Interviewer: What is the target?

Designer: It is a DUF4926 domain-containing protein from Chitinophagales, possibly just one domain of it.

Interviewer: And the site?

Designer: Mostly beta strands, with an adjoining loop and a little helix. All the structures and binding effects I describe come from computation rather than measurement.

Interviewer: The target sequence is: MYLYYSLPNMIKALERVYLLEDLTGTAFVKGDVGTVVAVYPNQKGYEVEFFALDGTSLGVETVLAHQVQSANGIKKVLHIDIAA

The starting nanobody is: QVQLVESGGGLVQAGGSLRLSCGASGTTQPFDYMGWYRQASGKQRELVASILIDGVTNYADSVKGRFTISRDNAKNTVYLQMNSLKPEDTAVYYCKATNLTDDYVTTYWGQGTQVTVSS

The predicted pose of the binder on its target:
């Protein structure tokens, strides 16, 4: 049985994700990108670490599964600000 | 009322070891997630190690091979064995415990225990 067929959002540790909505009570908003540092049982949620452009950690927040989506499939579609 | 209490901190020479404990009171059910975080003076709190209810662990790169997290679900307690301590491990160490439902997150923090590593 393939796990990604039984779960709509198959996100793994160290995977890059982005917020689908603002995280109430934090400085993080829809579209912010972070790295998964823990995956909760049954894929109910994640611990996500957010970083400034210089690599400085901005903190770790707990998110529910519906609040994030994997950035791996989007990284080729997203604009890359490096050339600007 | 759920309360997390850290213990086991103190002053230790570089190369030494400490074992931190974090016990939970006010609940008998084990948490989905327990973790150790640390905050050095003037820095943001960072993840050190975490352990899920099923025993899956994660470690910050800076502590891999030196620190070991474990938990006792019957005692609702998480431990951090810290070996080969370095001065850069000096920080206040905090325990975090989290339960998730489909709809919300419930998070508890301890008050912290100081770890000081002298050279």
């Amino acid at each position: 049985m393939y796990l990604y067929y039984s779960l709509p959002n198959m996100i793994k540790a160290l995977e890059r994700v982005y917020l689908l909505e603002d995280l109430t009570g934090t400085a993080f908003v829809k579209g912010d990108v972070g790295t998964v540092v823990a995956v909760y049982p049954n894929q109910k949620g994640y611990e996500v670490e957010f970083f400034a452009l210089d690599g400085t950690s901005l903190g770790v927040e707990t998110v529910l599964a519906h609040q994030v989506q994997s950035a791996n499939g989007i990284k080729k579609v997203l604009h890359i600000d490096i050339a600007a | 009322q759920v309360q997390l209490v850290e213990s086991g901190g103190g002053l230790v020479q570089a190369g030494g070891s400490l074992r931190l404990s974090c016990g939970a009171s006010g609940t008998t059910q084990p948490f989905d997630y327990m973790g150790w975080y640390r905050q050095a003076s003037g820095k943001q709190r960072e993840l050190v190690a975490s352990i899920l209810i099923d025993g899956v662990t994660n470690y910050a790169d800076s502590v891999k091979g030196r620190f070991t997290i474990s938990r006792d679900n019957a005692k609702n307690t998480v431990y951090l064995q810290m070996n080969s301590l370095k001065p850069e491990d000096t920080a206040v160490y905090y325990c975090k415990a989290t339960n998730l439902t489909d709809d919300y997150v419930t998070t508890y923090w301890g008050q912290g225990t100081q770890v000081t590593v002298s050279s």

Numbering runs sequentially along each chain, with no antibody scheme. Each mutant is made from, and compared with, the parent sequence, meaning the best design so far. What does Leu100Tyr do?

Designer: Leu100, in CDR3, nestles among the target's Tyr40, Lys44, Gly45 and Leu64. The mutation is predicted to be deleterious. The mutant cannot be placed reliably on the target, perhaps because a rigid aromatic ring is too large for the space leucine fills.

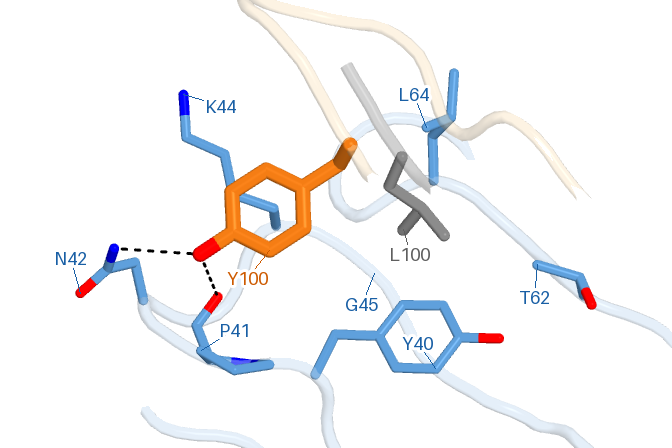
Leu100Tyr near target Tyr40, Lys44, Gly45 and Leu64, with the old side chain gray, the new one orange and target residues blue. The close-ups each come from a single predicted structure, whose polar contacts are dashed; the discussion ignores those that don't recur across predictions.

Interviewer: What about Asp32Glu with Tyr33Arg?

Designer: Both CDR1 residues lie against the target's Tyr40, and Tyr33 also meets Ala38 and Glu47. This mutant is a poorer predicted binder, with no dependable binding geometry. The longer, charged side chains may fit badly around Tyr40, but their effects cannot be separated.

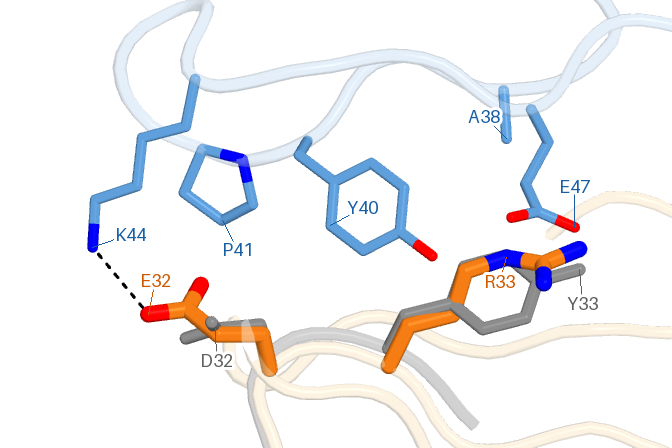
Asp32Glu and Tyr33Arg beside target Ala38, Tyr40, Lys44 and Glu47.

Interviewer: And Ser50Tyr with Leu52Ile, in CDR2?

Designer: Ser50 grazes the target's Ala38, while Leu52 rests on Pro41. The pair is predicted to be neutral. Tyr50 leans on Ala38 and Ile52 adds Tyr40, but the binder's Asn58 loses its hydrogen bond to the target's Val37 backbone, and Leu100 leaves target Gly45. Gains and losses may cancel.

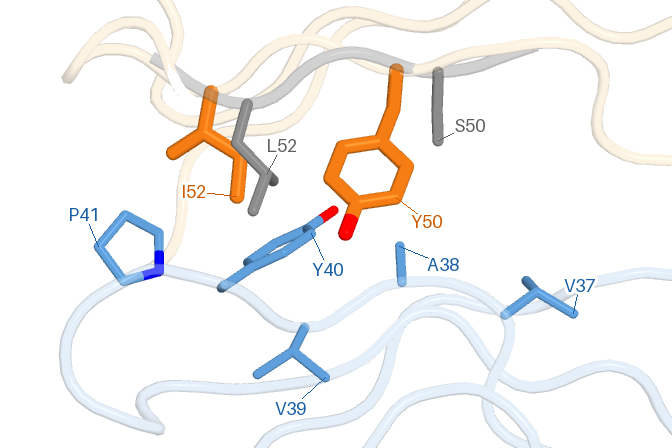
Ser50Tyr and Leu52Ile with target Ala38, Tyr40 and Pro41.

Interviewer: Does Tyr104Phe change anything?

Designer: Tyr104, in CDR3, only brushes the target's Leu64. By the score, the mutant is level with the parent sequence. Phenylalanine keeps that faint contact, suggesting the hydroxyl contributes little.

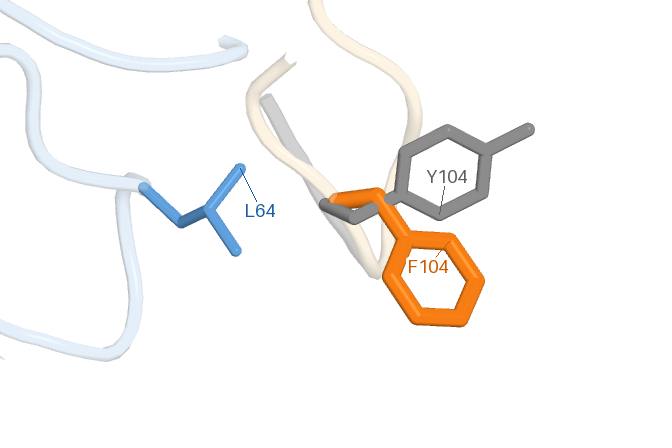
Tyr104Phe next to target Leu64.

Interviewer: How does Thr98Val fare?

Designer: Thr98, also in CDR3, sits against the target's Tyr40. The swap is predicted to be neutral. Valine keeps the contact, although the binder's Leu100 loses target Gly45. Threonine and valine share a branched shape, which probably matters more here than polarity.

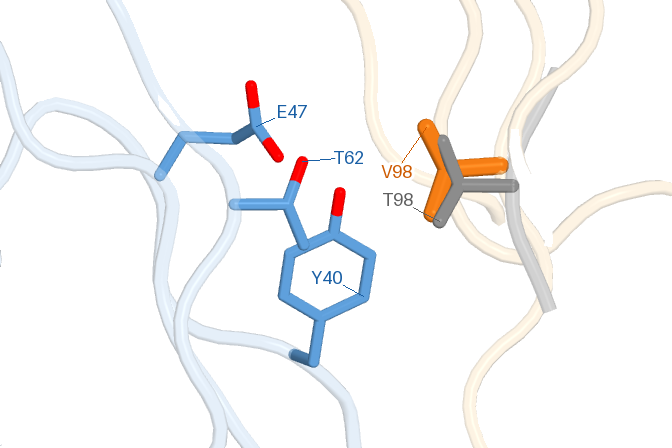
Thr98Val among target Tyr40, Glu47 and Thr62.

Interviewer: What happens with Ile53Val?

Designer: Ile53, in CDR2, skims the target's Pro41. Predicted binding is essentially unchanged. Valine skims it too, so isoleucine's extra carbon seems dispensable in this setting.

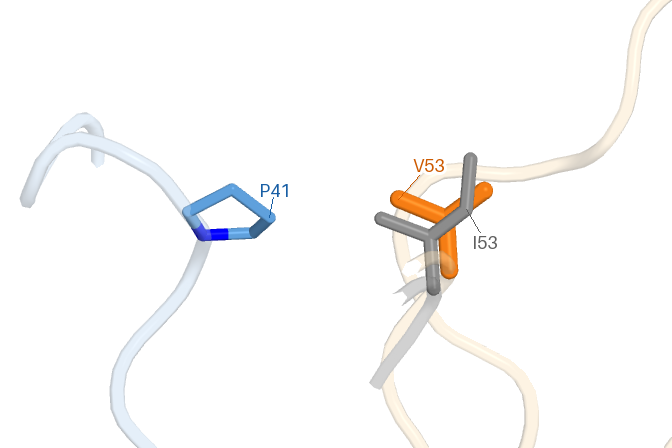
Ile53Val beside target Pro41.

Interviewer: And Tyr104Ala?

Designer: This removes the ring that brushes the target's Leu64, and it is predicted to be neutral. Alanine stays in marginal contact, so the ring appears unnecessary. Elsewhere, the target's Lys44 gains a salt bridge with binder Asp32 and a backbone hydrogen bond with binder Leu100, without evident benefit.

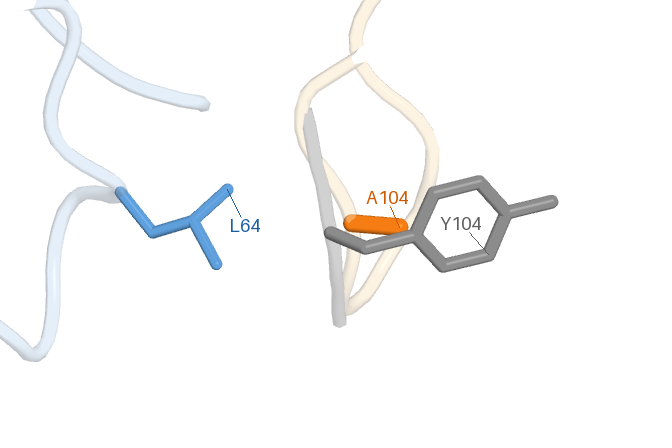
Tyr104Ala next to target Leu64.

Interviewer: What does Asp102Glu do?

Designer: Asp102, in CDR3, lies at the fringe of the target's Lys44, Leu64 and His66. The mutant is neither superior nor inferior by the score. Glutamate stays loosely near Leu64 and His66, and the same Lys44 bonds with binder Asp32 and Leu100 appear. This edge probably has room for either acid.

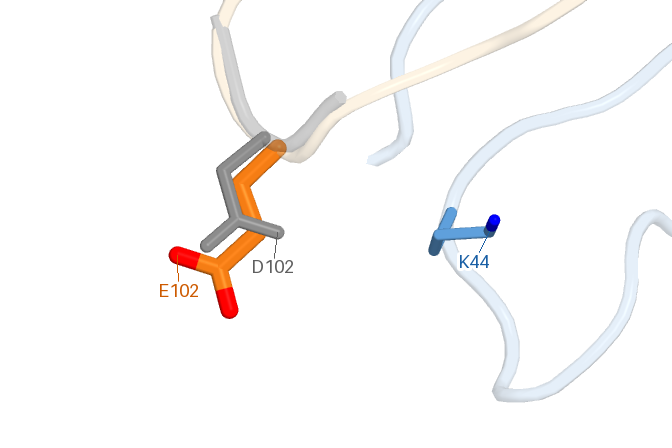
Asp102Glu near target Lys44.

Interviewer: How about Thr107Val?

Designer: Thr107, late in CDR3, hardly reaches the target's Thr62. The predicted effect is neutral. Valine is just as peripheral, so its added hydrophobicity likely has little to act on.

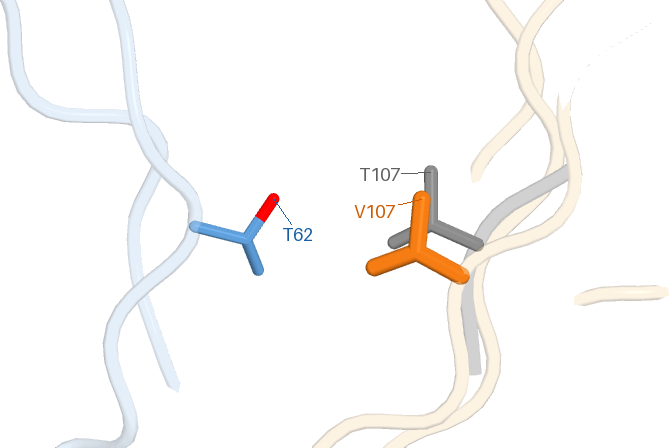
Thr107Val near target Thr62.

Interviewer: And Tyr104Phe together with Thr107Asn?

Designer: The original residues lightly touch the target's Leu64 and Thr62, respectively. This mutant is a comparable predicted binder. Both contacts stay faint, consistent with position 107 accepting polar and nonpolar side chains alike.

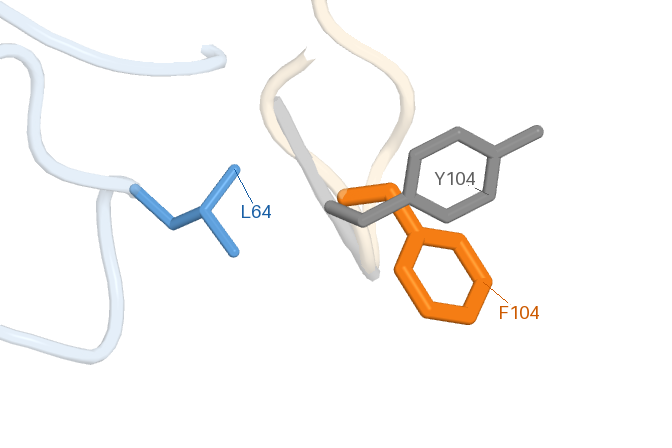
Tyr104Phe, from the double mutant, beside target Leu64.

Interviewer: What about Asn58Ile?

Designer: Asn58, in CDR2, hydrogen-bonds to the backbone of the target's Val37. The mutation is predicted to be beneficial, and it enters the parent sequence. Isoleucine settles against target Val37, Ala38 and Glu47. The binder's Leu47 moves from Val37 to Val60, Leu52 gains Ala38, and Asp32 forms a salt bridge with Lys44.

Interviewer: Is anything given up?

Designer: Besides the Val37 hydrogen bond, the target's Glu47 loses its hydrogen bond with binder Tyr37 and its salt bridge with binder Lys96. I infer that burying nonpolar strand surface outweighs those polar bonds, which must compete with water.

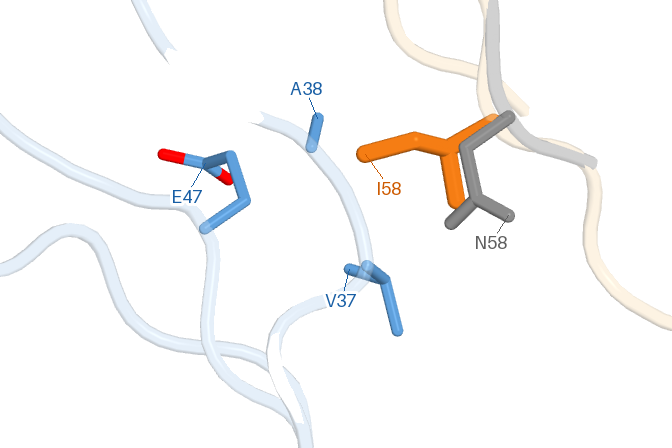
Asn58Ile with target Val37, Ala38 and Glu47, the old binder overlaid on the new pose.

Interviewer: What do Tyr104Asn and Val105Leu do together?

Designer: Tyr104 grazes the target's Leu64, while Val105 sits firmly against Thr62 and Leu64. The mutant is far inferior by the score, and its placement becomes uncertain. Since position 104 tolerates other replacements, I suspect leucine's different branching fits badly at 105, but neither mutation is isolated.

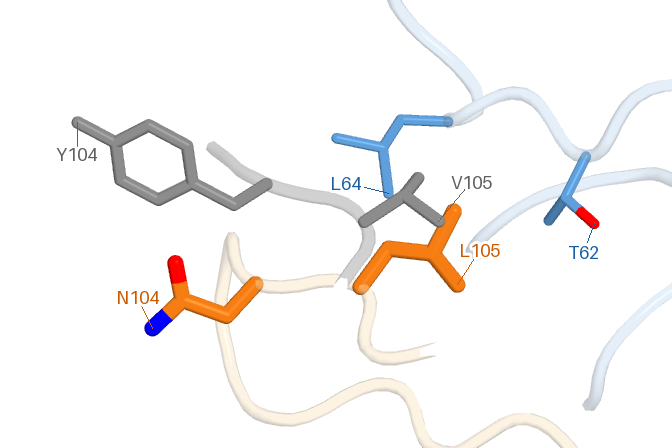
Tyr104Asn and Val105Leu beside target Thr62 and Leu64.

Interviewer: And Tyr104Glu?

Designer: It replaces the same tyrosine at the edge of the target's Leu64. This mutant is a better predicted binder and becomes the parent sequence. Glutamate makes only the same glancing contact, so the contacts do not explain the gain. An acid may simply suit this peripheral spot.

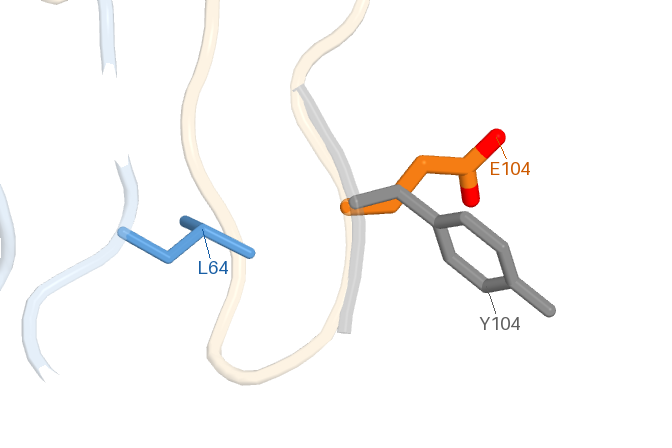
Tyr104Glu next to target Leu64.

Interviewer: How does Asp54Glu fare?

Designer: In the current parent sequence, Asp54 of CDR2 rests on the target's Pro41. Lengthening it is predicted to be strongly deleterious. Glutamate scarcely reaches Pro41, and the binder's Ile53, Leu52 and Leu47 lose target Pro41, Ala38 and Val60, respectively. Binder Tyr37 and Lys96 regain their bonds to target Glu47, and Lys96 bonds to Thr62, evidently without compensating. The shorter acid probably lets CDR2 sit closer.

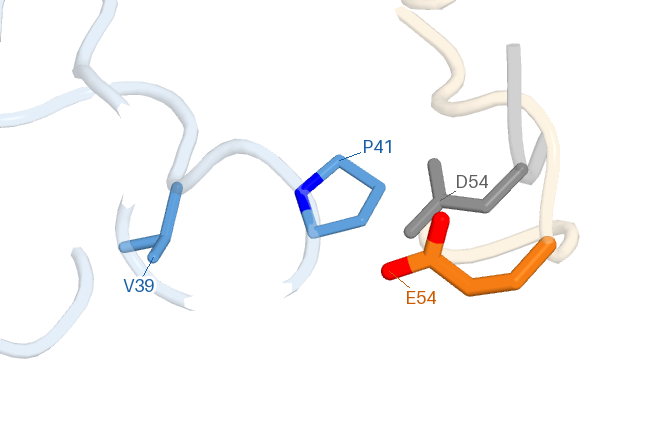
Asp54Glu near target Val39 and Pro41.

Interviewer: What happens with Leu52Lys?

Designer: Leu52 now lies against the target's Ala38 and Tyr40. The mutant is a much poorer predicted binder, and no trustworthy arrangement emerges. Burying a charge against this nonpolar patch is likely costly, which fits the earlier tolerance of isoleucine in a double mutant.

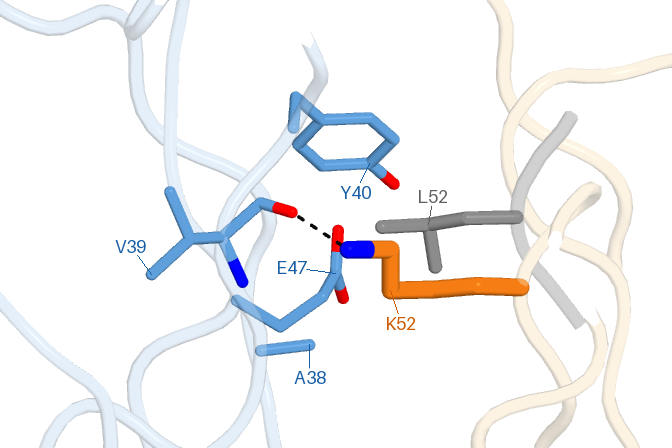
Leu52Lys among target Ala38, Val39, Tyr40 and Glu47.

Interviewer: And Pro30Ala with Tyr33Ser?

Designer: In CDR1, Pro30 has no lasting contact with the target, while Tyr33 meets its Tyr40 and Glu47. The mutant is superior by the score, and both mutations are carried forward. Ala30 remains out of contact, while Ser33 lies against Tyr40 and hydrogen-bonds to it. A small polar residue may fit more closely there, or removing proline may relax the loop, so neither can take sole credit.

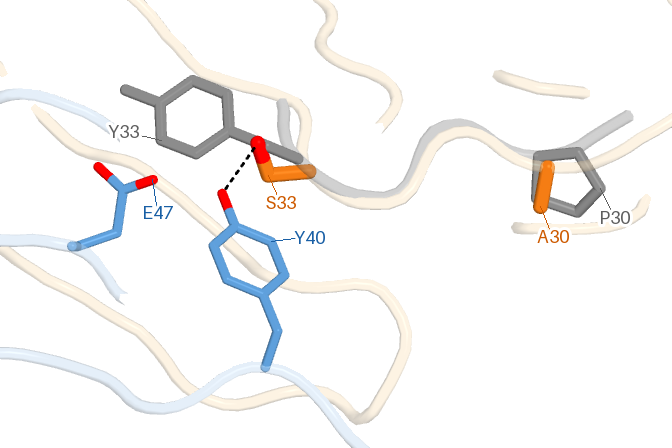
Pro30Ala and Tyr33Ser with target Tyr40 and Glu47.

Interviewer: What does Val105Ile do?

Designer: Val105 contacts the target's Thr62 and Leu64. The mutation is predicted to be neutral, so valine stays. Isoleucine keeps both contacts and adds target Val63. Like valine and unlike leucine, it branches at the beta carbon, which may be why it fits.

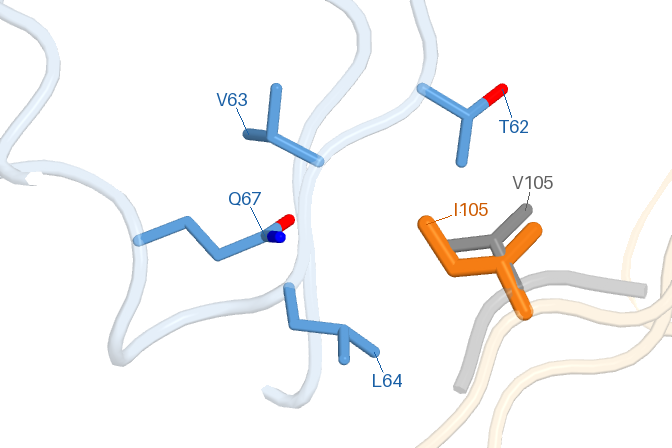
Val105Ile beside target Thr62, Val63 and Leu64.

Interviewer: How about Asp32Gln with Asp54Met?

Designer: Asp32 touches the target's Tyr40 and forms a salt bridge with Lys44, while Asp54 rests on Pro41. The pair is predicted to be strongly deleterious. Gln32 keeps Tyr40 but loses the salt bridge, and Met54 finds no stable partner. The binder shifts, with its Ser33 and Leu52 leaving Tyr40 and new contacts forming at target Glu47, Gly59 and Val60. Either mutation could be responsible, though the result agrees with position 54 needing a short side chain.

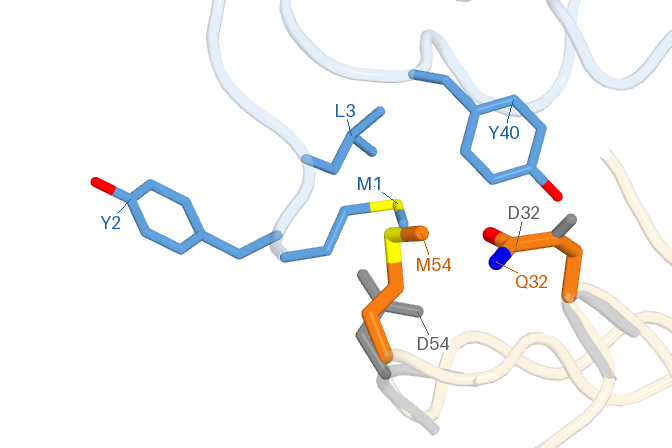
Asp32Gln and Asp54Met with target Met1, Tyr2, Leu3 and Tyr40, the old binder overlaid on the new pose.

Interviewer: Which design is best overall?

Designer: The one carrying Pro30Ala, Tyr33Ser, Asn58Ile and Tyr104Glu. It is a far better predicted binder than the start, with a confidently modelled interface.

Its sequence is: QVQLVESGGGLVQAGGSLRLSCGASGTTQAFDSMGWYRQASGKQRELVASILIDGVTIYADSVKGRFTISRDNAKNTVYLQMNSLKPEDTAVYYCKATNLTDDEVTTYWGQGTQVTVSS

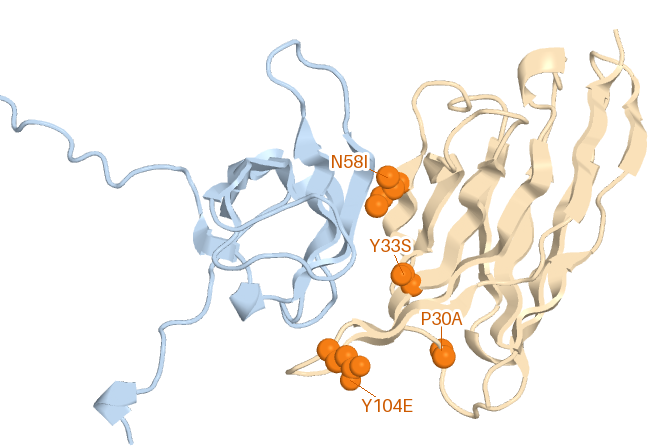
The final complex, with the target pale blue, the binder pale orange and side chains that differ from the start as orange spheres.

Interviewer: So what does this target want from a binder?

Designer: The predictions favor aliphatic side chains over its strands. That means Ile58 on the target's Val37, Ala38 and Glu47, Leu52 on Ala38 and Tyr40, Leu47 on Val60, and valine or isoleucine at 105 on Thr62 and Leu64. The binder's Leu100 links strand and loop, touching target Tyr40, Lys44, Thr62 and Leu64.

Around the target's loop, they favor compact polar residues: Ser33 bonding to Tyr40, Asp32 pairing with Lys44, and Asp54 joining Ile53 against Pro41. At the rim, binder Asp102 makes a backbone hydrogen bond with target His66, glutamate is preferred at 104, and 107 is permissive.

Interviewer: And what should be avoided?

Designer: The predictions disfavor tyrosine at binder position 100, lysine at 52 and a longer side chain at 54. The pairs Asp32Glu with Tyr33Arg, Tyr104Asn with Val105Leu, and Asp32Gln with Asp54Met are also disfavored. Avoid trading close nonpolar packing for polar bonds to the target's Glu47, since here the snug fit appears to count for more.